A binder for this site on guanylate kinase, from the Terrabacteria group, must satisfy several kinds of chemistry at once. The target presents a cluster of glutamates, an aromatic patch formed by Tyr52, Phe75 and Tyr80, and a helix that carries charged Arg146 near nonpolar Leu149.

The target sequence is: MSIGRVVVLTGPSGVGKGTLLKAILSQHPEAFLSISATTRSPRPGEVDGQHYYFLSREEFQTKIAEQEFLEWAEFAGNLYGTPRSPVIEQVNLGRTVILEIELEGARQVRKTLPSARQVMLLPPSVEELERRIRERATEDEAAIARRLLQAQTEIGAAKEFDRCVINDQLDTAITALEAAIFS

The starting design, a 71-residue minibinder, is: QKYYLDEETLKKLLRVAKLGERQDADPEALEEAVDALFQMTPEEARAYLKRKAEEDPENEGLYNAFLKVLQ

Folding the sequences together gives this model.
């Protein structure tokens, strides 16, 4: 019986992470996308244990004190995080558990689960990203500046990651990301 | 020179935006706010966010998260 693994997946907004991940999950039944916990109330149609684990603030804080989160953050008056136990349970079933989280969450996981493989999706370069944004664009200069600053920040953090995958062409990027996650 | 807010502050605003994206914040409200803030002085940004919290109370939490950065 092979043992599963944990993979952290991070990348800038608009790099195509969602499209790539959907393709990978559809092709790999052993892959499992982690479910976050939150203190916010469920929206209509959300199901506990499917979209989020919905906790009271008190329950969440107790779990923080017991080190039951791989990473957590506060946003907009609510707490969000990745519970440790469900992740480990899936790993013990032989699954590859994917944590789709932002850069600061990945930094926490480096401390709380150093065995997790950390993968970053990147644009080809800041210069190439700028050219592509301007060629598509009717976007104003403020939106272009925002996207470039965000990309520069994430490219600057790339050396913190175990694997980097350049998303230039969709089909090639899917293959490279599969290798980064499963090989 | 390109921005009225300093680069360190802009990076902090982008970190809040990334958290919002992950946590299913309203994507239109999020993008509109961030793009506006990149063109404002600190005083303009605080006033804008306070006004947005009143005008768009469904996203009050988002605007208050940005306000904390500008404090």
């Amino acid at each position: 019986m092979s043992i599963g693994r944990v993979v952290v997946l991070t990348g800038p907004s608009g790099v195509g992470k969602g499209t790539l991940l959907k393709a990978i999950l559809s092709q790999h039944p052993e892959a499992f996308l982690s479910i976050s916990a939150t203190t916010r109330s469920p929206r209509p149609g959300e199901v506990d244990g499917q979209h989020y684990y919905f906790l009271s603030r008190e329950e969440f804080q107790t779990k923080i004190a017991e080190q039951e989160f791989l990473e957590w953050a506060e946003f907009a008056g609510n707490l969000y995080g990745t519970p440790r136990s469900p992740v480990i349970e899936q790993v013990n079933l032989g699954r590859t558990v994917i944590l789709e989280i932002e850069l600061e969450g990945a930094r926490q996981v480096r401390k709380t689960l150093p065995s997790a493989r950390q993968v970053m999706l990147l644009p080809p370069s800041v210069e190439e990203l700028e050219r592509r944004i301007r060629e598509r664009a009717t976007e104003d200069e403020a939106a272009i500046a925002r996207r470039l600053l965000q990309a520069q920040t994430e490219i600057g953090a790339a050396k913190e990651f175990d694997r980097c995958v350049i998303n230039d062409q969709l089909d090639t990027a899917i293959t490279a990301l599969e290798a980064a996650i499963f090989s | 020179q390109k921005y009225y807010l300093d680069e360190e502050t802009l990076k902090k605003l982008l970190r809040v935006a990334k958290l919002g994206e992950r946590q299913d914040a309203d994507p239109e409200a999020l993008e509109e706010a961030v793009d506006a803030l990149f063109q404002m002085t600190p005083e303009e940004a605080r006033a804008y966010l306070k006004r947005k919290a009143e005008e768009d109370p469904e996203n009050e939490g988002l605007y208050n998260a940005f306000l904390k950065v500008l404090q």

All structures and binding effects here are model predictions, and experiments might show otherwise. Each step alters the reference, the best design so far. Replaced residues belong to the binder, and their contact partners to the target.

The first step changes arginine 15 to tyrosine, in the binder's first helix, where the arginine lies against the target's Glu104. With tyrosine in place, the binder is predicted to outperform the starting design, and it becomes the reference. The tyrosine reaches Glu102 as well as Glu104, and the binder's Ala65 now meets Phe75. The arginine made no salt bridge, so a broad ring probably serves better here than a charge.

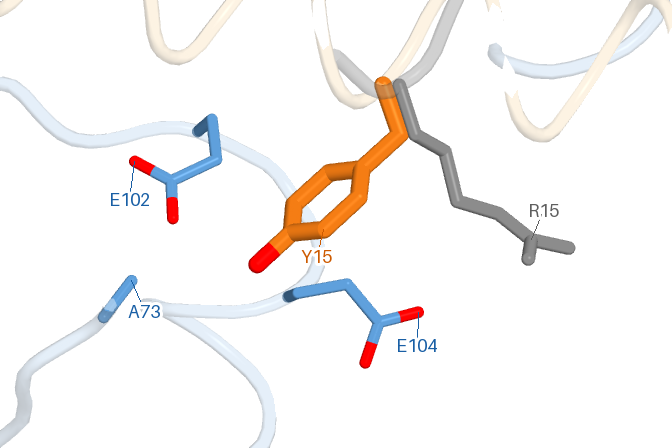
Arginine 15 to tyrosine near Glu102 and Glu104, with the old side chain gray, the new one orange and target residues blue. Only one of the repeated predictions is pictured each time, with dashes for its possible hydrogen bonds; the text follows the consensus of the predictions, so the two can differ.

Step 2 combines leucine 19 to isoleucine, glutamine 23 to asparagine and valine 34 to alanine. Leu19 touches Ala73, Phe75 and Glu102; Gln23 touches Phe75 and Tyr80, with a backbone hydrogen bond to Arg40; Val34 touches Arg146. Predicted binding is probably indistinguishable from that of the reference, which stays. Ile19 loses Ala73, Asn23 keeps only Tyr80, and Ala34 still meets Arg146, suggesting some tolerance for trimming.

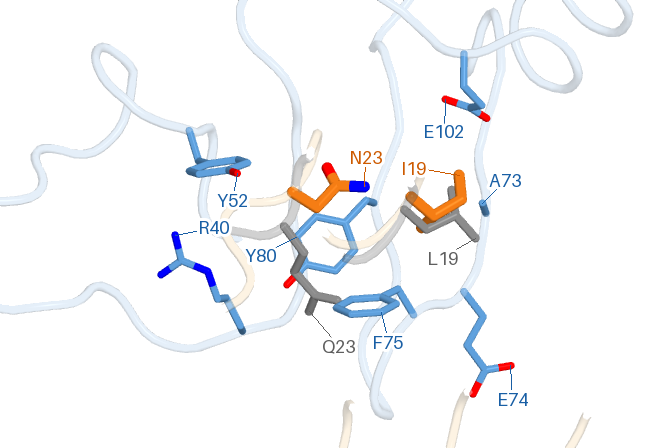
Leucine 19 to isoleucine and glutamine 23 to asparagine, with the target's Ala73, Phe75, Tyr80 and Glu102.

Step 3 changes lysine 11 to valine, where the first helix rests on the target's Leu149. This sequence is predicted to bind more loosely and is set aside. Valine still touches Leu149, so the contacts do not explain the loss; its poorer helix propensity may contribute.

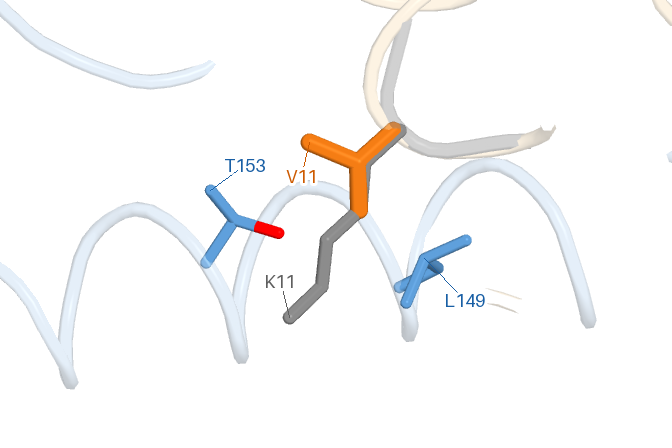
Lysine 11 to valine beside the target's Leu149 and Thr153.

Step 4 brings glutamate 21 to tyrosine, glutamine 23 to tyrosine and aspartate 24 to glycine. Glu21 grazes Ser13 and Gly14, and Gln23 lies on Phe75 and Tyr80. The loop residue Asp24 bonds with Arg40, Arg43 and Tyr52 but sits near the like-charged Glu46. Versus the reference, the variant is predicted to bind better, and all three replacements carry forward.

Tyr23 spans Tyr52, Phe75 and Tyr80, while Tyr21 has no steady partner and Gly24 only brushes Arg43. Elsewhere, the binder's Lys18 and Lys68 gain salt bridges to Glu154 and Glu74, and its Glu31 loses one to Arg146. Aromatic packing and relief of repulsion are both plausible causes.

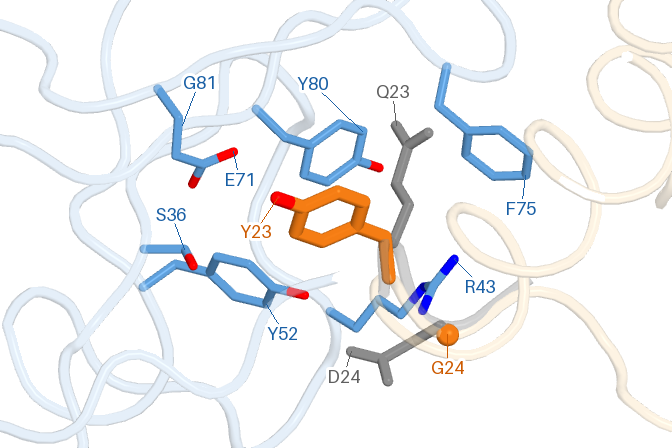
Glutamine 23 to tyrosine and aspartate 24 to glycine, with the target's Arg43, Tyr52, Phe75 and Tyr80.

Step 5 joins leucine 19 to isoleucine with aspartate 35 to glycine and glutamine 39 to phenylalanine. Leu19 sits on Ala73, Phe75 and Glu102. In the second helix, Asp35 pairs with Arg146 and lies by Ala143 and Asp140, while Gln39 touches Ala142. The set is expected to weaken binding greatly and is dropped. No reliable bound structure emerges. Since Ile19 was tolerated earlier, suspicion falls on the other two, perhaps on glycine loosening the helix.

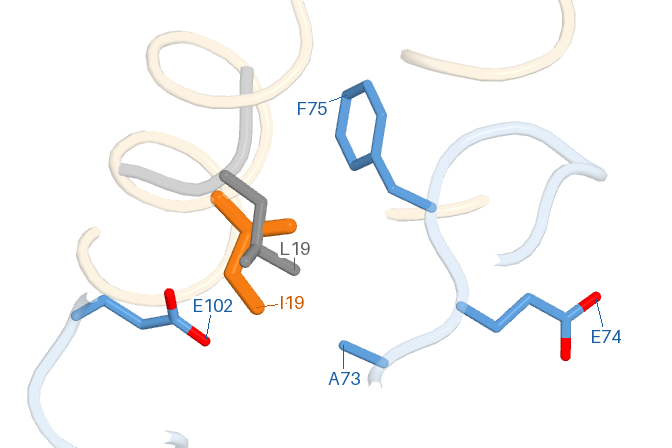
Leucine 19 to isoleucine near the target's Ala73, Phe75 and Glu102.

Step 6 makes leucine 5 to methionine and lysine 18 to glutamine. Leu5 has no lasting target contact. Lys18 touches Glu102, pairs with Glu154 and hydrogen-bonds to the Gly11 backbone, close to the target's own Lys17. With both replacements, the binder is predicted to outperform the reference and takes its place. Met5 stays off the interface, and Gln18 keeps only Glu102. Removing repulsion from Lys17 may outweigh the lost bonds, though methionine's share is unknown.

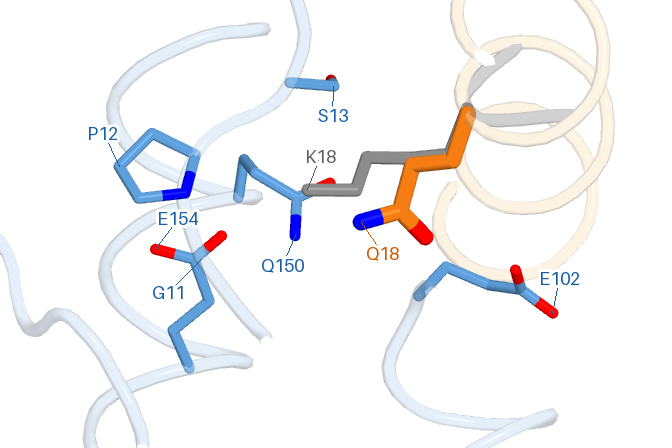
Lysine 18 to glutamine near the target's Gly11, Glu102 and Glu154.

Step 7 tries glutamine 18 to methionine, arginine 22 to serine and phenylalanine 38 to tyrosine. Gln18 touches Glu102; Arg22 forms salt bridges with Glu71 and Glu102 and rests on Ile101; Phe38 covers Ala145, Arg146 and Leu149. Predicted binding is probably far looser, and the reference stands. The complex cannot be modelled with confidence. Losing the arginine's charge is a plausible cause, but the three effects are entangled.

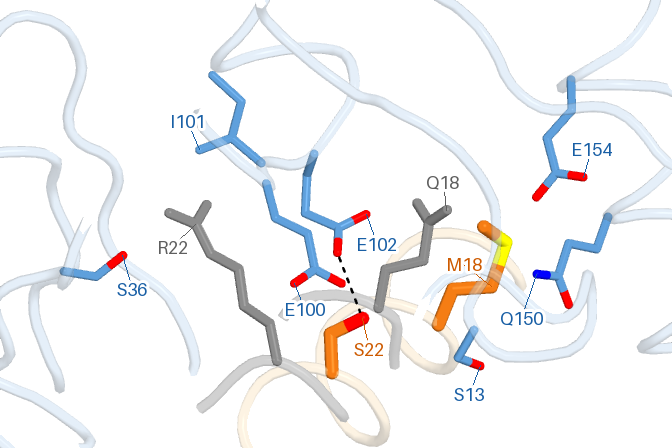
Arginine 22 to serine and glutamine 18 to methionine, with the target's Ile101, Glu102 and Glu154.

Step 8 changes only arginine 22 to glutamate, at the position that bridges Glu71 and Glu102. This sequence is predicted to bind much more loosely and is discarded. Glu22 keeps Ile101 and hydrogen-bonds to the Glu102 backbone, but attraction to the acidic cluster has apparently become repulsion.

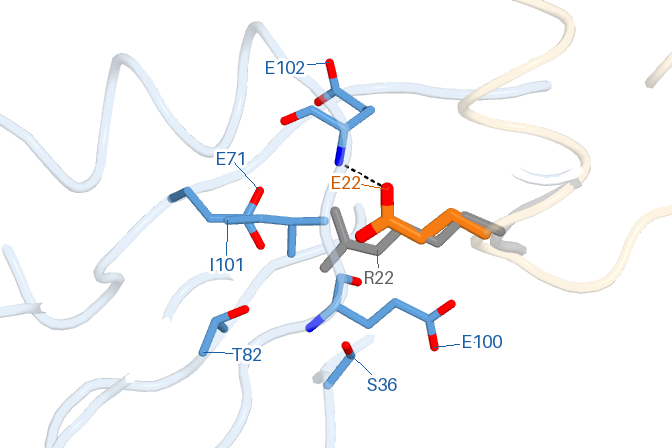
Arginine 22 to glutamate among the target's Glu71, Ile101 and Glu102.

Step 9 restores two starting residues, through tyrosine 21 to glutamate and tyrosine 23 to glutamine. In the current reference, Tyr21 touches Ser13, and Tyr23 touches Tyr52 and Tyr80. Versus that design, the pair is computed to bind far worse and is not kept. Glu21 hydrogen-bonds to Ser13, while Gln23 contacts Phe75 and Tyr80 but misses Tyr52. At least one ring seems to supply something that polar bonds cannot replace.

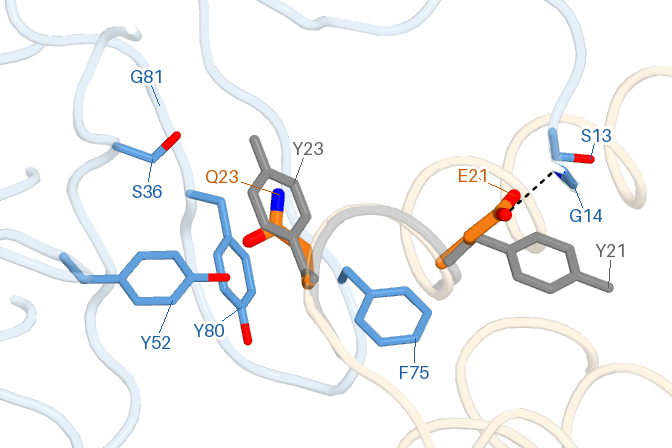
Tyrosine 23 to glutamine and tyrosine 21 to glutamate, with the target's Ser13, Tyr52, Phe75 and Tyr80.

Step 10 makes arginine 22 to serine alone, again at the partner of Glu71, Ile101 and Glu102. It is expected to weaken binding, so arginine stays. Serine merely grazes Tyr52, and the binder's Gln18 shifts from Glu102 to Gln150. The penalty is milder than glutamate's, consistent with losing attraction without adding repulsion.

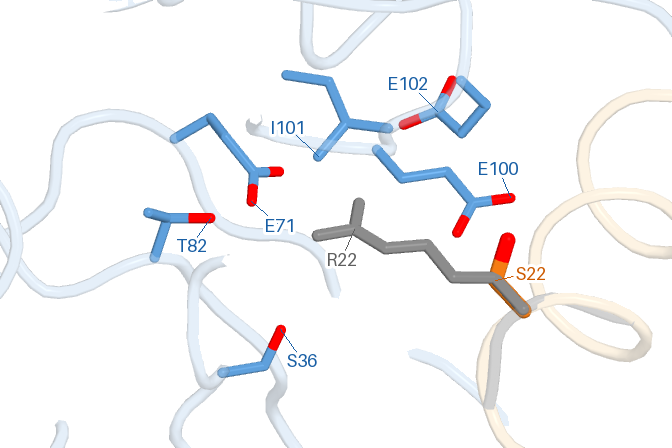
Arginine 22 to serine among the target's Glu71, Ile101 and Glu102.

Step 11 pairs aspartate 35 to lysine with phenylalanine 38 to glutamate. Both old residues engage Arg146, the aspartate by a salt bridge and the ring by packing that extends to Ala145 and Leu149. With these in place, the binder is predicted to underperform the reference, which remains. Lys35 finds no stable partner. Glu38 takes over the salt bridge but approaches Asp140 and leaves Ala145 and Leu149, probably a poor exchange for nonpolar cover.

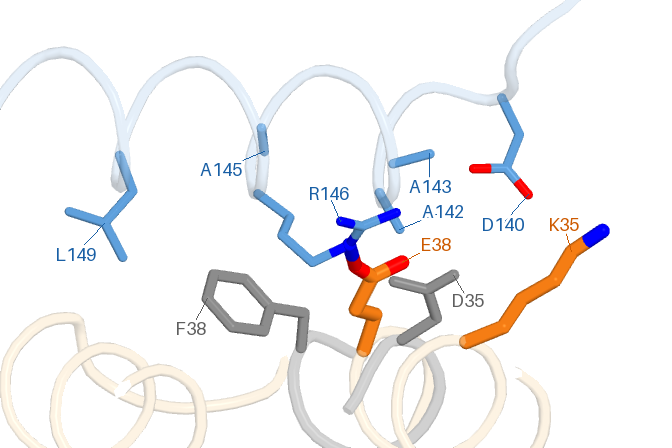
Phenylalanine 38 to glutamate and aspartate 35 to lysine, with the target's Asp140, Arg146 and Leu149.

Step 12 changes tyrosine 23 to methionine, where the ring meets the target's Tyr52 and Tyr80. The predicted complex is probably looser, and tyrosine is retained. Methionine lies on Phe75 and Tyr80 without reaching Tyr52, so nonpolar character alone seems insufficient.

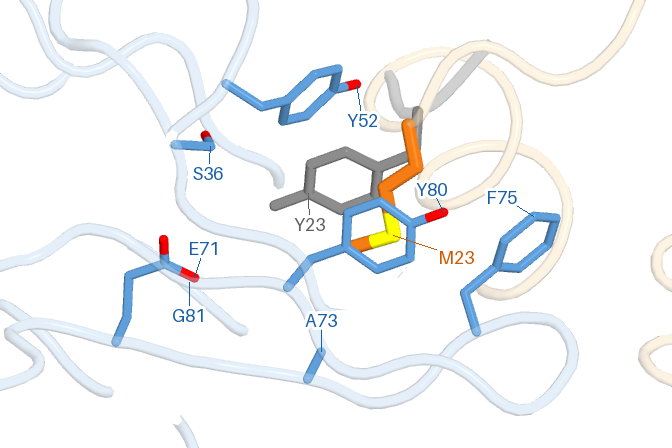
Tyrosine 23 to methionine beside the target's Tyr52, Phe75 and Tyr80.

Step 13 makes tyrosine 23 to arginine, at the same contact with Tyr52 and Tyr80. This sequence is predicted to bind much more loosely and is passed over. Arg23 hydrogen-bonds to Ser36 and touches Phe75 and Tyr80, but also misses Tyr52. Partly burying a charge next to the binder's Arg22 may add to the cost.

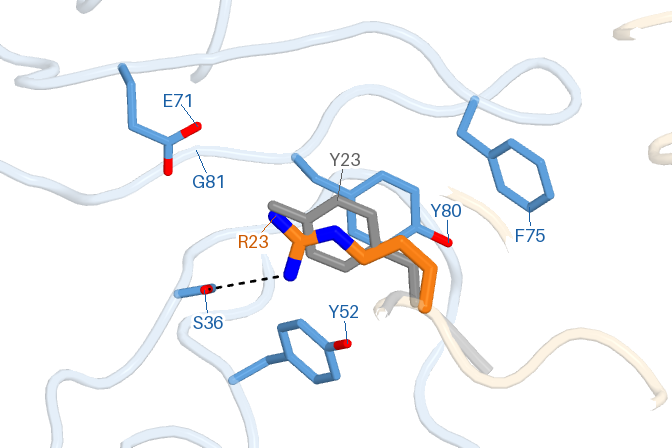
Tyrosine 23 to arginine beside the target's Ser36, Tyr52, Phe75 and Tyr80.

Step 14 combines leucine 14 to aspartate, arginine 22 to serine and tyrosine 23 to tryptophan. Leu14 nestles against Arg146, Leu149 and Gln150, Arg22 bridges the glutamates, and Tyr23 meets Tyr52 and Tyr80. Versus the reference, the variant is predicted to bind far worse and is dropped. Trp23 covers Ser36 and the whole aromatic patch, but Asp14 and Ser22 hardly engage, and the binder's Leu10, Tyr15 and Val16 lose contacts. Serine is already unfavorable alone and aspartate probably spoils nonpolar packing, so tryptophan cannot be judged.

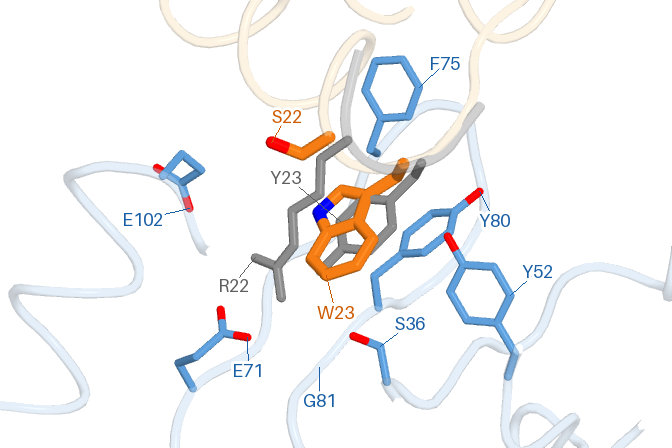
Tyrosine 23 to tryptophan and arginine 22 to serine, with the target's Tyr52, Glu71, Phe75, Tyr80 and Glu102.

Step 15 brings leucine 10 to lysine, arginine 22 to histidine and glutamine 39 to leucine. The old residues touch Leu149, the acidic cluster and Ala142, respectively. The set is expected to weaken binding greatly and is not adopted. Lys10 only skims Leu149, Leu39 keeps Ala142, and His22 touches Ile101 and Glu102 without salt bridges. Shorter and mostly neutral, histidine is probably a poor substitute for arginine, though Lys10 may share responsibility.

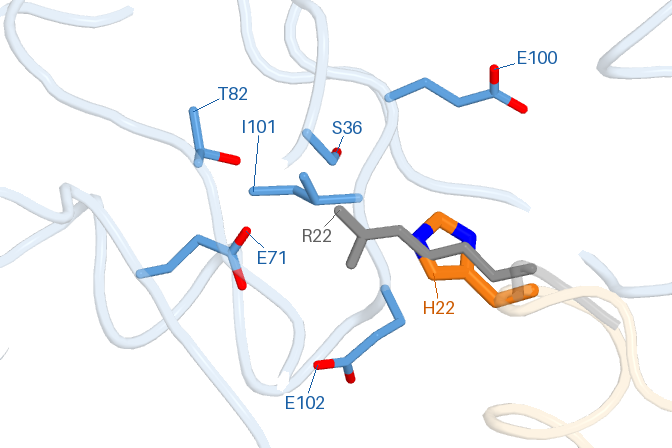
Arginine 22 to histidine among the target's Glu71, Ile101 and Glu102.

Step 16 makes aspartate 35 to asparagine, at the salt bridge to Arg146, and leucine 62 to glutamine, where the fourth helix touches Phe75. With both in place, the binder is predicted to roughly match the reference, which stays. Asn35 hydrogen-bonds to Arg146 and Gln62 still meets Phe75, although the binder's Ala25 loses that ring. A neutral polar partner may suffice for Arg146 here.

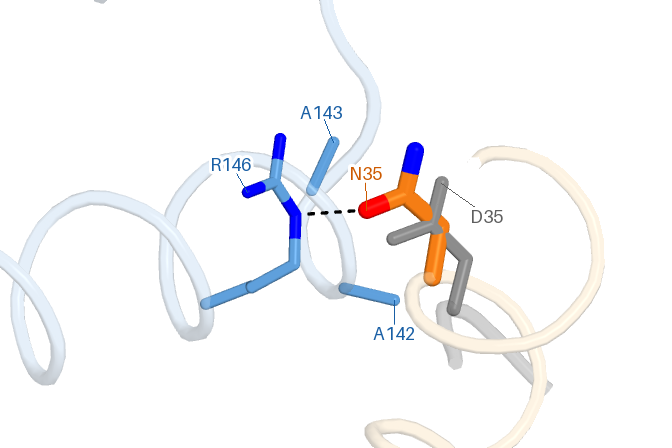
Aspartate 35 to asparagine near the target's Ala143 and Arg146.

Step 17 tries tyrosine 3 to lysine and tyrosine 21 to histidine. Tyr3, near the binder's N-terminus, brushes Ala145 and Leu149, while Tyr21 touches Ser13. Predicted binding is probably no different, and the reference is unchanged. Neither new residue holds a target contact, suggesting that both positions are peripheral.

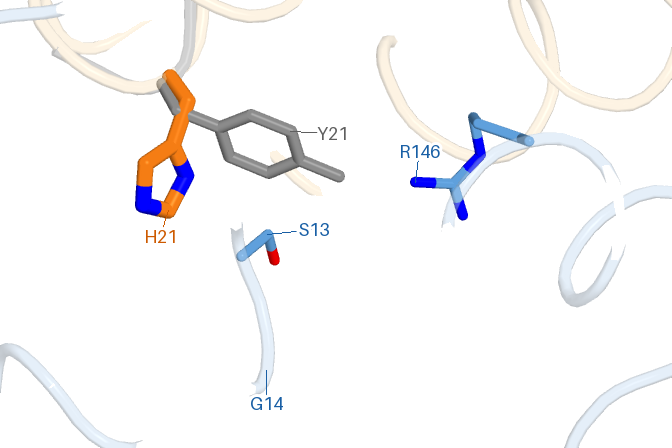
Tyrosine 21 to histidine near the target's Ser13 and Gly14.

The best design overall comes from step 6 and is predicted to bind far better than the start, with a confidently modelled interface. It carries Met5, Tyr15, Gln18, Tyr21, Tyr23 and Gly24.

Its sequence is: QKYYMDEETLKKLLYVAQLGYRYGADPEALEEAVDALFQMTPEEARAYLKRKAEEDPENEGLYNAFLKVLQ

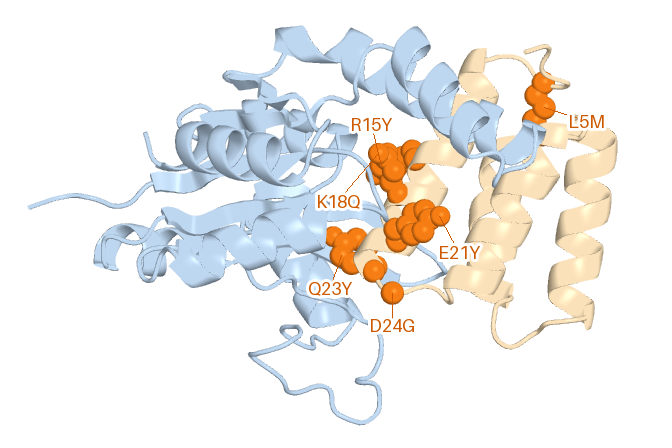
The final complex, with the target pale blue, the binder pale orange and side chains that differ from the start as orange spheres.

The predictions favor a binder whose first helix offers a long cation at position 22 to the target's Glu71 and Glu102, tyrosine at 23 to Tyr52 and Tyr80, and tyrosine at 15 to Glu102 and Glu104. They also favor keeping lysine over valine at 11 and, less certainly, neutral residues at 18 and 24. On evidence from combined replacements, the target's helix around Leu149 appears best covered by nonpolar Leu10, Leu14 and Phe38, with an acid or amide at 35 facing Arg146. Binder positions 3, 21, 34 and 62 seem more forgiving. The changes the predictions disfavor are an acidic or small residue at 22, methionine or arginine at 23, and probably any charge at 10, 14 or 38.